Interviewer: The target is a GyrI-like domain-containing protein from Eubacteriales: MKLIELPALPIAFLRRTGPYGPENRALVERLKRLARDADLLDAGSVIFCAAWDDPACTPPEACRYDACLVLRLAARLPDTRSGYLPDGRYVCFTVPHTPEALSEIYGTAVRTVGCCGLSADPSRPMLEAYPLSLVQRGRCQFYVPVL

The starting binder is a nanobody, numbered sequentially: QVQLQESGGGLVMTGGSLRLSCAVSGRTDSLYLMAWFRQAPGKEREFVSGMTLSGGRTYSADSVKDRFTISRDKTKNTVYLQMNSLKPEDTAVYYCAAYDPSSFFGFKDASSVSYWGQGTQVTVSS

Designer: All structures and outcomes here come from comparing computed models, not from measurements.

Interviewer: We begin with binder mutations P101K and F107G, in CDR3. Pro101 rests on target Gly44, and Phe107 on target Glu5, Leu6 and Pro7. Could they cost some grip?

Designer: Yes, the predicted grip loosens greatly, and no reliable pose emerges. Losing the aromatic ring or the rigid proline could be responsible.

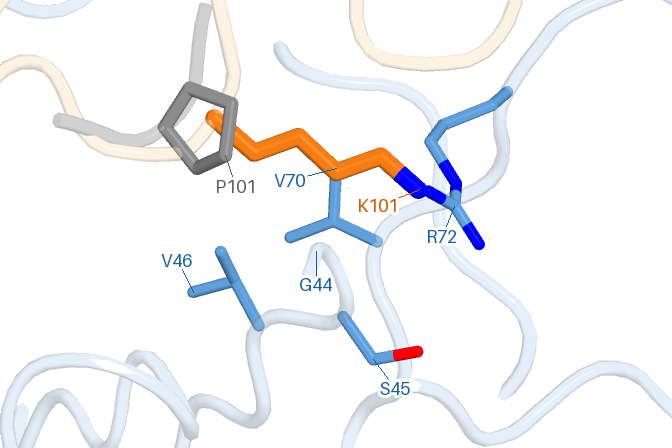
P101K is overlaid on the parent's pose near target Gly44 and Val46, with the old side chain gray, the new orange and the target blue. Here and below, any dashes link polar atoms that lie close in one sampled model; only those that persist from model to model count as bonds in the text.

Interviewer: Next come F105P and S111R. Phe105 lies against target Leu6, Val46 and Phe48, while Ser111 grazes target Lys2. What happens to engagement?

Designer: It probably weakens. Pro105 only skims the target, and Arg111 brings positive charge near target Lys2, suggesting lost hydrophobic packing, repulsion or both.

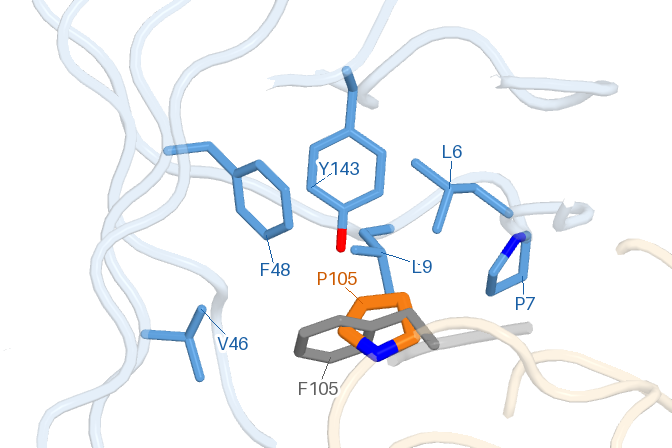
F105P is shown with target Leu6, Val46 and Phe48.

Interviewer: Would G55S, in CDR2 and just reaching target Tyr84, disrupt binding alongside F105Y at that hydrophobic patch?

Designer: Yes, modelled binding suffers. Ser55 meets target Tyr84, and Tyr105 reaches target Leu9, Pro131 and Tyr143 but leaves Val46. The patch may accommodate a hydroxyl poorly.

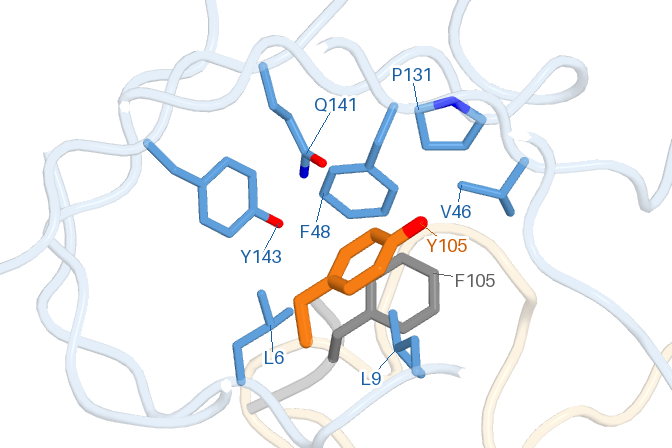
F105Y is shown with target Val46, Phe48 and Tyr143.

Interviewer: F105L changes that phenylalanine again, and K108Y replaces a lysine salt-bridged to target Glu5. Could the grip slip?

Designer: Yes, it is predicted to loosen sharply, with no trustworthy pose. Tyrosine cannot keep the charge pair, and leucine may fill the patch less well.

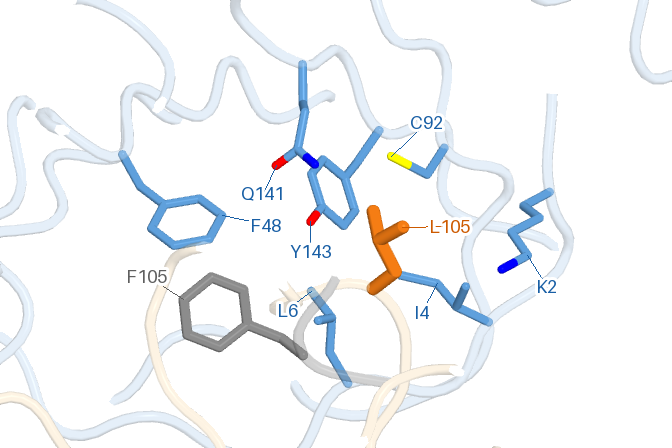
F105L is shown with target Leu6, Phe48 and Tyr143.

Interviewer: Take Y32F and F107W. Tyr32, in CDR1, hydrogen-bonds to target Gly44's backbone and touches Val46, Val70 and Arg72. Phe107 covers target Glu5 through Pro7. Your prediction?

Designer: Probably weaker engagement. Phe32 gains target Leu71 but loses Val46 and the hydrogen bond, while Trp107 keeps only target Pro7. The missing hydroxyl may matter.

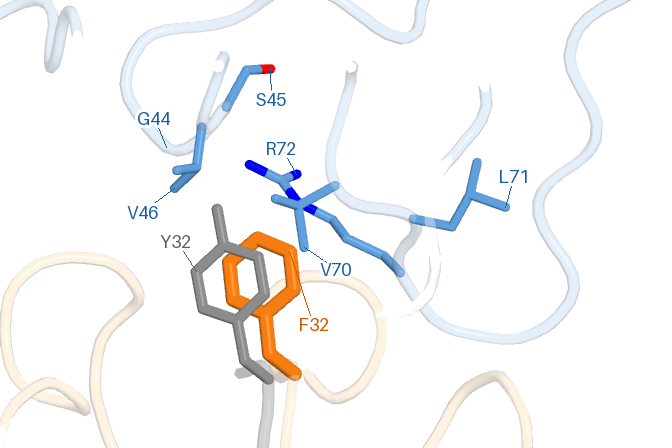
Y32F is shown with target Gly44, Val70 and Arg72.

Interviewer: Would T52G and F107D disrupt binding? Thr52 brushes target Pro7, Ala8 and Pro10, adjoining the stretch under binder Phe107.

Designer: Yes, severely in the prediction, which finds no dependable pose. Aspartate removes the ring and may repel target Glu5, while glycine could slacken CDR2.

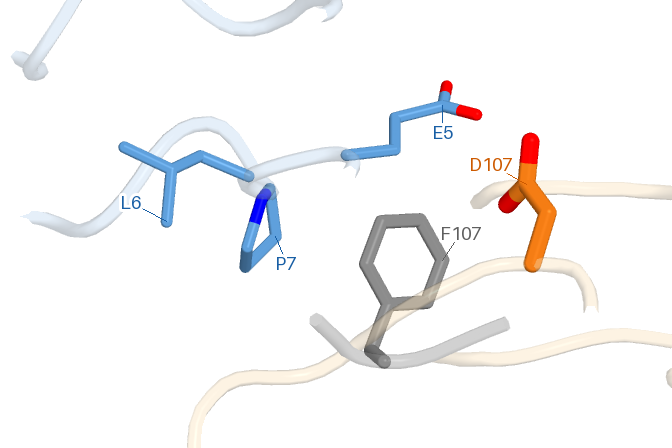
F107D is overlaid on the parent's pose beside target Glu5, Leu6 and Pro7.

Interviewer: Could K108N and D109Q cost grip? Lys108 pairs with target Glu5, and Asp109 lightly contacts target Lys2.

Designer: Yes, the computed grip loosens. Gln109 hydrogen-bonds to target Leu3's backbone, but that apparently cannot offset the salt bridge lost with neutral Asn108.

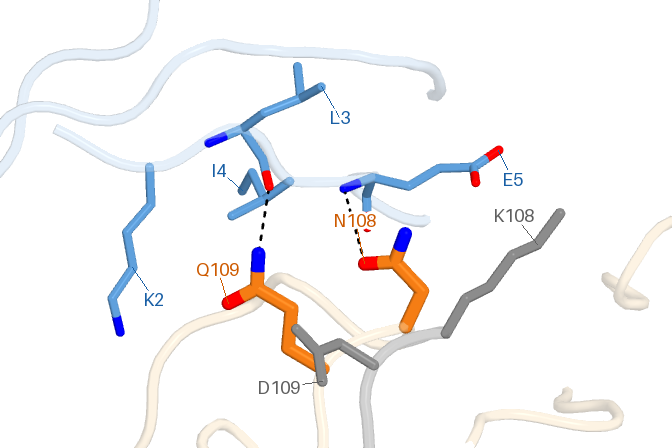
K108N and D109Q are shown with target Lys2, Leu3 and Glu5.

Interviewer: Predict the consequence of S102A and F107W. Ser102 has no steady partner, and Phe107 lies along target Glu5 through Pro7.

Designer: Probably stronger engagement, so this replaces the starting design as the parent. Ala102 meets target Pro131, and Trp107 holds target Pro7 while hydrogen-bonding to Glu5's backbone. Either gain could help, though tryptophan made no such bond alongside Y32F.

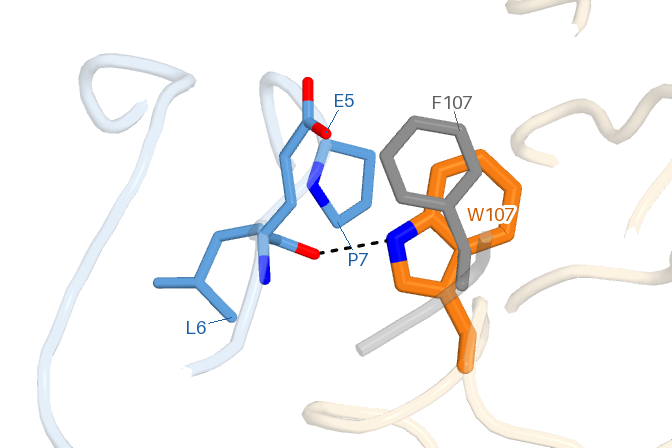
F107W is shown with target Glu5, Leu6 and Pro7.

Interviewer: Would D29T and G55L disrupt binding? Asp29 grazes target Arg72, and Gly55 skims target Pro10 and Tyr84.

Designer: Yes, predicted binding declines. Thr29 bonds backbone to backbone with target Leu73, and Leu55 covers target Ala8 through Pro10 and Tyr84. However, binder Tyr32 trades its bonds to target Gly44 and Val46 for one to Val70, possibly outweighing the gains.

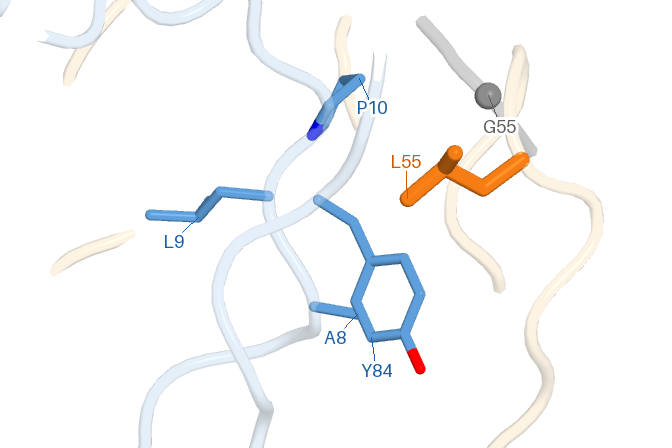
G55L is shown with target Ala8, Leu9, Pro10 and Tyr84.

Interviewer: Now Y59S and G106F. Tyr59 touches target Pro7 and hydrogen-bonds to Asp87 and Ala8's backbone, while Gly106 just reaches target Ile4. Could the grip suffer?

Designer: Yes, it loosens in the model. Phe106 finds target Lys2, Ile4 and Cys92, but Ser59 has no lasting contact, probably being too short to reach.

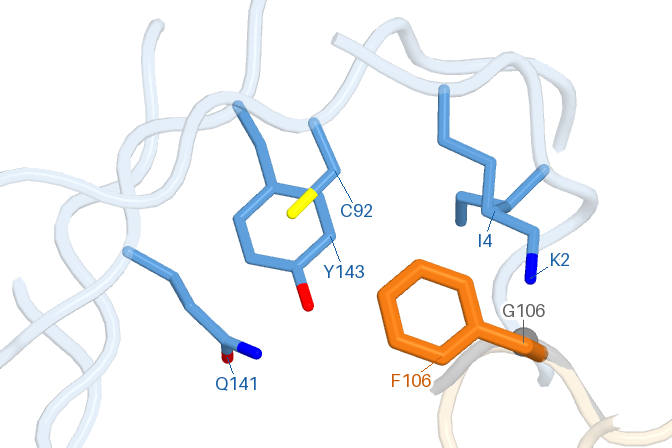
G106F is shown with target Lys2, Ile4 and Cys92.

Interviewer: What do you expect from Y32L and K108R? Tyr32 bonds to the target backbone at Gly44 and Val46, and Lys108 pairs with target Glu5.

Designer: Probably much weaker engagement. Arg108 preserves the salt bridge, whereas Leu32 touches target Val70 and Arg72 without those hydrogen bonds, making it the likelier cause.

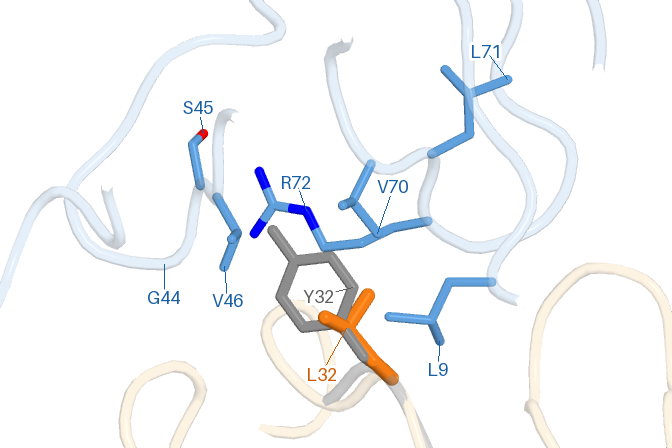
Y32L is shown with target Gly44, Val46, Val70 and Arg72.

Interviewer: Would L31N and A102M disrupt binding? Leu31 brushes target Arg72, and Ala102 sits against target Pro131.

Designer: Yes, predicted binding falls steeply, leaving no credible pose. Methionine may be too bulky there, but there are no contacts to confirm that.

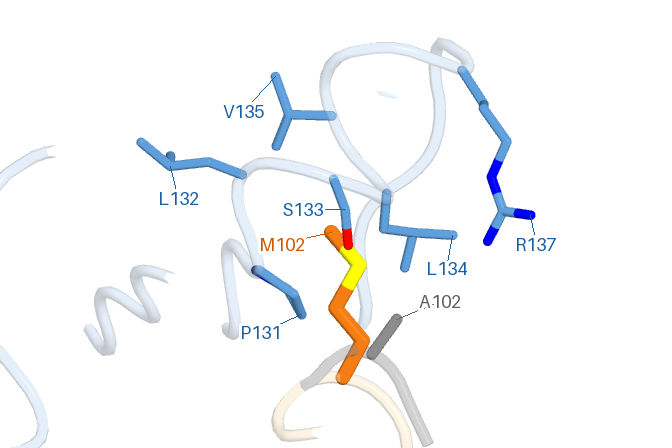
A102M is overlaid on the parent's pose near target Pro131 and Leu134.

Interviewer: Could S30W and Y32R cost grip? Ser30 grazes target Arg72, while Tyr32's ring lies against target Val46 and Val70 through Arg72.

Designer: Yes, the expected grip is far looser, and the pose is uncertain. Arginine may suit that largely nonpolar surface poorly, or tryptophan may crowd the loop.

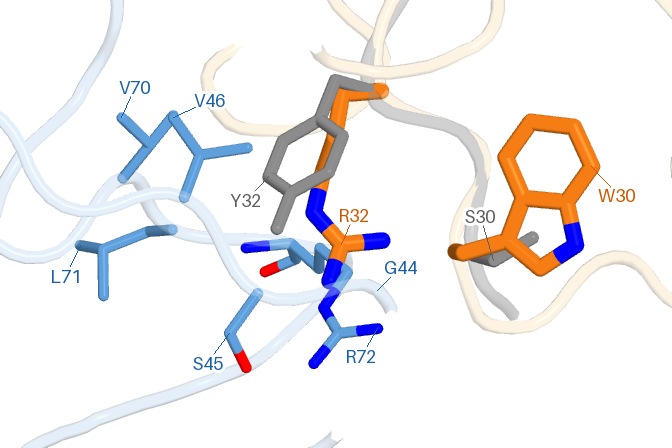
Y32R and S30W are overlaid on the parent's pose near target Val46, Val70 and Arg72.

Interviewer: Predict the effect of S54A and R57I. Ser54 contacts target Leu71 and Arg72, and Arg57 contacts target Ala8 and Tyr84.

Designer: Probably stronger engagement, and both mutations join the parent. Ala54 keeps serine's partners, Ile57 keeps only target Tyr84, and binder Trp107 loses its hydrogen bond. The contacts don't explain the gain, though less polar side chains may be easier to bury.

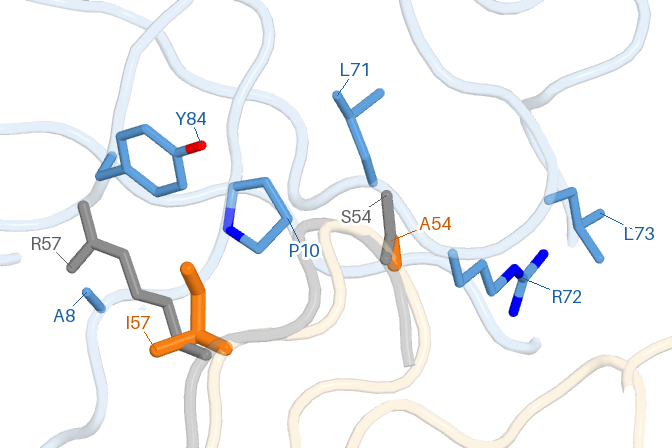
S54A and R57I are shown with target Leu71, Arg72 and Tyr84.

Interviewer: Would Y32F and Y99L disrupt binding? Tyr32 still bonds to target Gly44 and Val46, while Tyr99 has no stable target contact.

Designer: Yes, computed binding weakens. The pose shifts, placing Phe32 against target Pro7, Leu9, Pro10 and Val70, while Leu99 stays unengaged. The hydroxyl may help position the binder, or Tyr99 may support its loop.

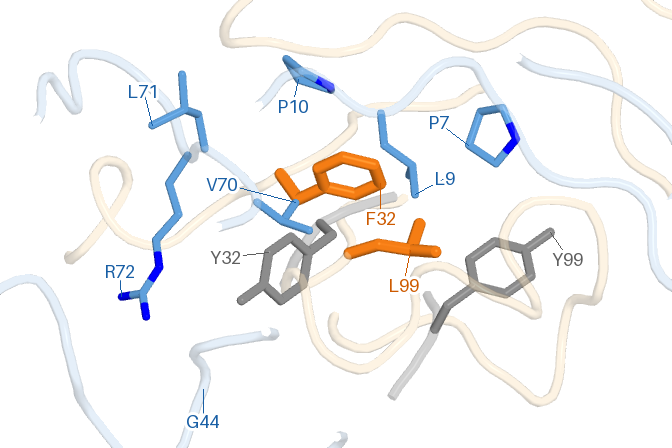
Y32F and Y99L are shown with target Pro7, Leu9, Pro10 and Val70.

Interviewer: Could Y32F, at that same site, cost grip alongside F105V? Phe105 now touches target Leu9, Val46 and Phe48, and its backbone bonds to target Tyr143.

Designer: Yes, the predicted grip loosens greatly. Phe32 keeps its packing without the hydrogen bonds, and Val105 sits by target Ile4, Cys92 and Tyr143, perhaps too small for the original patch. Binder Ala102 also loses its backbone bond to target Gln141.

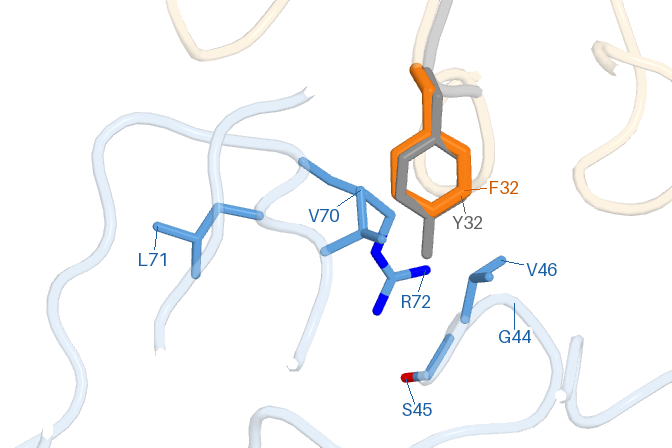
Y32F is shown with target Gly44, Val46 and Leu71.

Interviewer: And Y32F with F104Y? Tyr32 has the same partners, and Phe104 contacts target Lys2, Cys92, Phe93, Gln141 and Tyr143. What follows for engagement?

Designer: It probably weakens. Phe32 again lacks the hydrogen bonds, Tyr104 retains only target Lys2 and Cys92, and Ala102's bond to target Gln141 disappears. Both mutations may contribute.

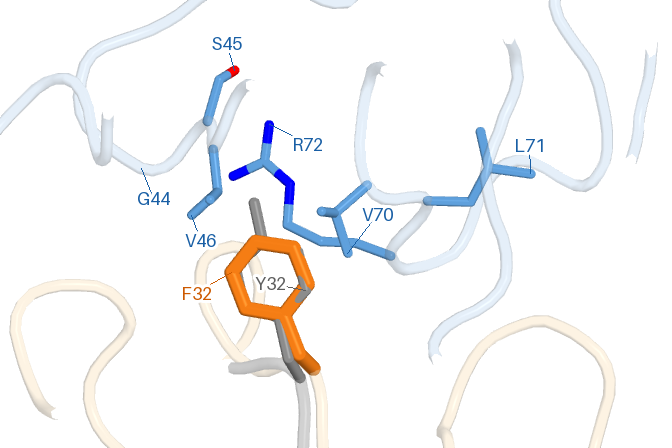
Y32F is shown with target Gly44, Val46 and Arg72.

Interviewer: Which design comes out best?

Designer: The one carrying S54A, R57I, S102A and F107W, predicted to bind far better than the start, with a confidently modelled interface: QVQLQESGGGLVMTGGSLRLSCAVSGRTDSLYLMAWFRQAPGKEREFVSGMTLAGGITYSADSVKDRFTISRDKTKNTVYLQMNSLKPEDTAVYYCAAYDPASFFGWKDASSVSYWGQGTQVTVSS

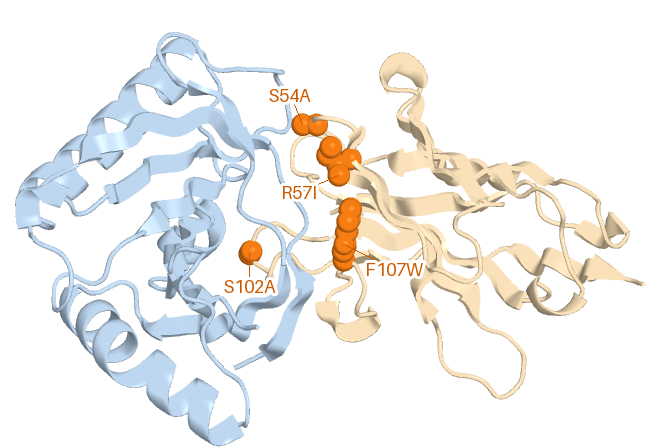
The whole final complex shows the target in pale blue and the binder in pale orange, with side chains that differ from the start as orange spheres.

Interviewer: What does this target want from a binder?

Designer: The predictions favor aromatic packing secured by specific polar contacts. They favor tyrosine at binder position 32, bonding to the target backbone at Gly44 and Val46, and phenylalanine at 105, against target Leu9, Val46 and Phe48. They also support keeping Phe104, Tyr59 and a lysine at 108 opposite target Glu5.

Around that core, they favor a large aromatic at 107 over target Pro7, small alanines at 54 and 102, and isoleucine at 57 beside target Tyr84. Mutations came in pairs, so each individual preference is an inference. The models argue against removing Tyr32's hydroxyl, adding one at 104 or 105, shrinking 105 or 107, neutralizing 108, or gaining peripheral contacts at the expense of these anchors.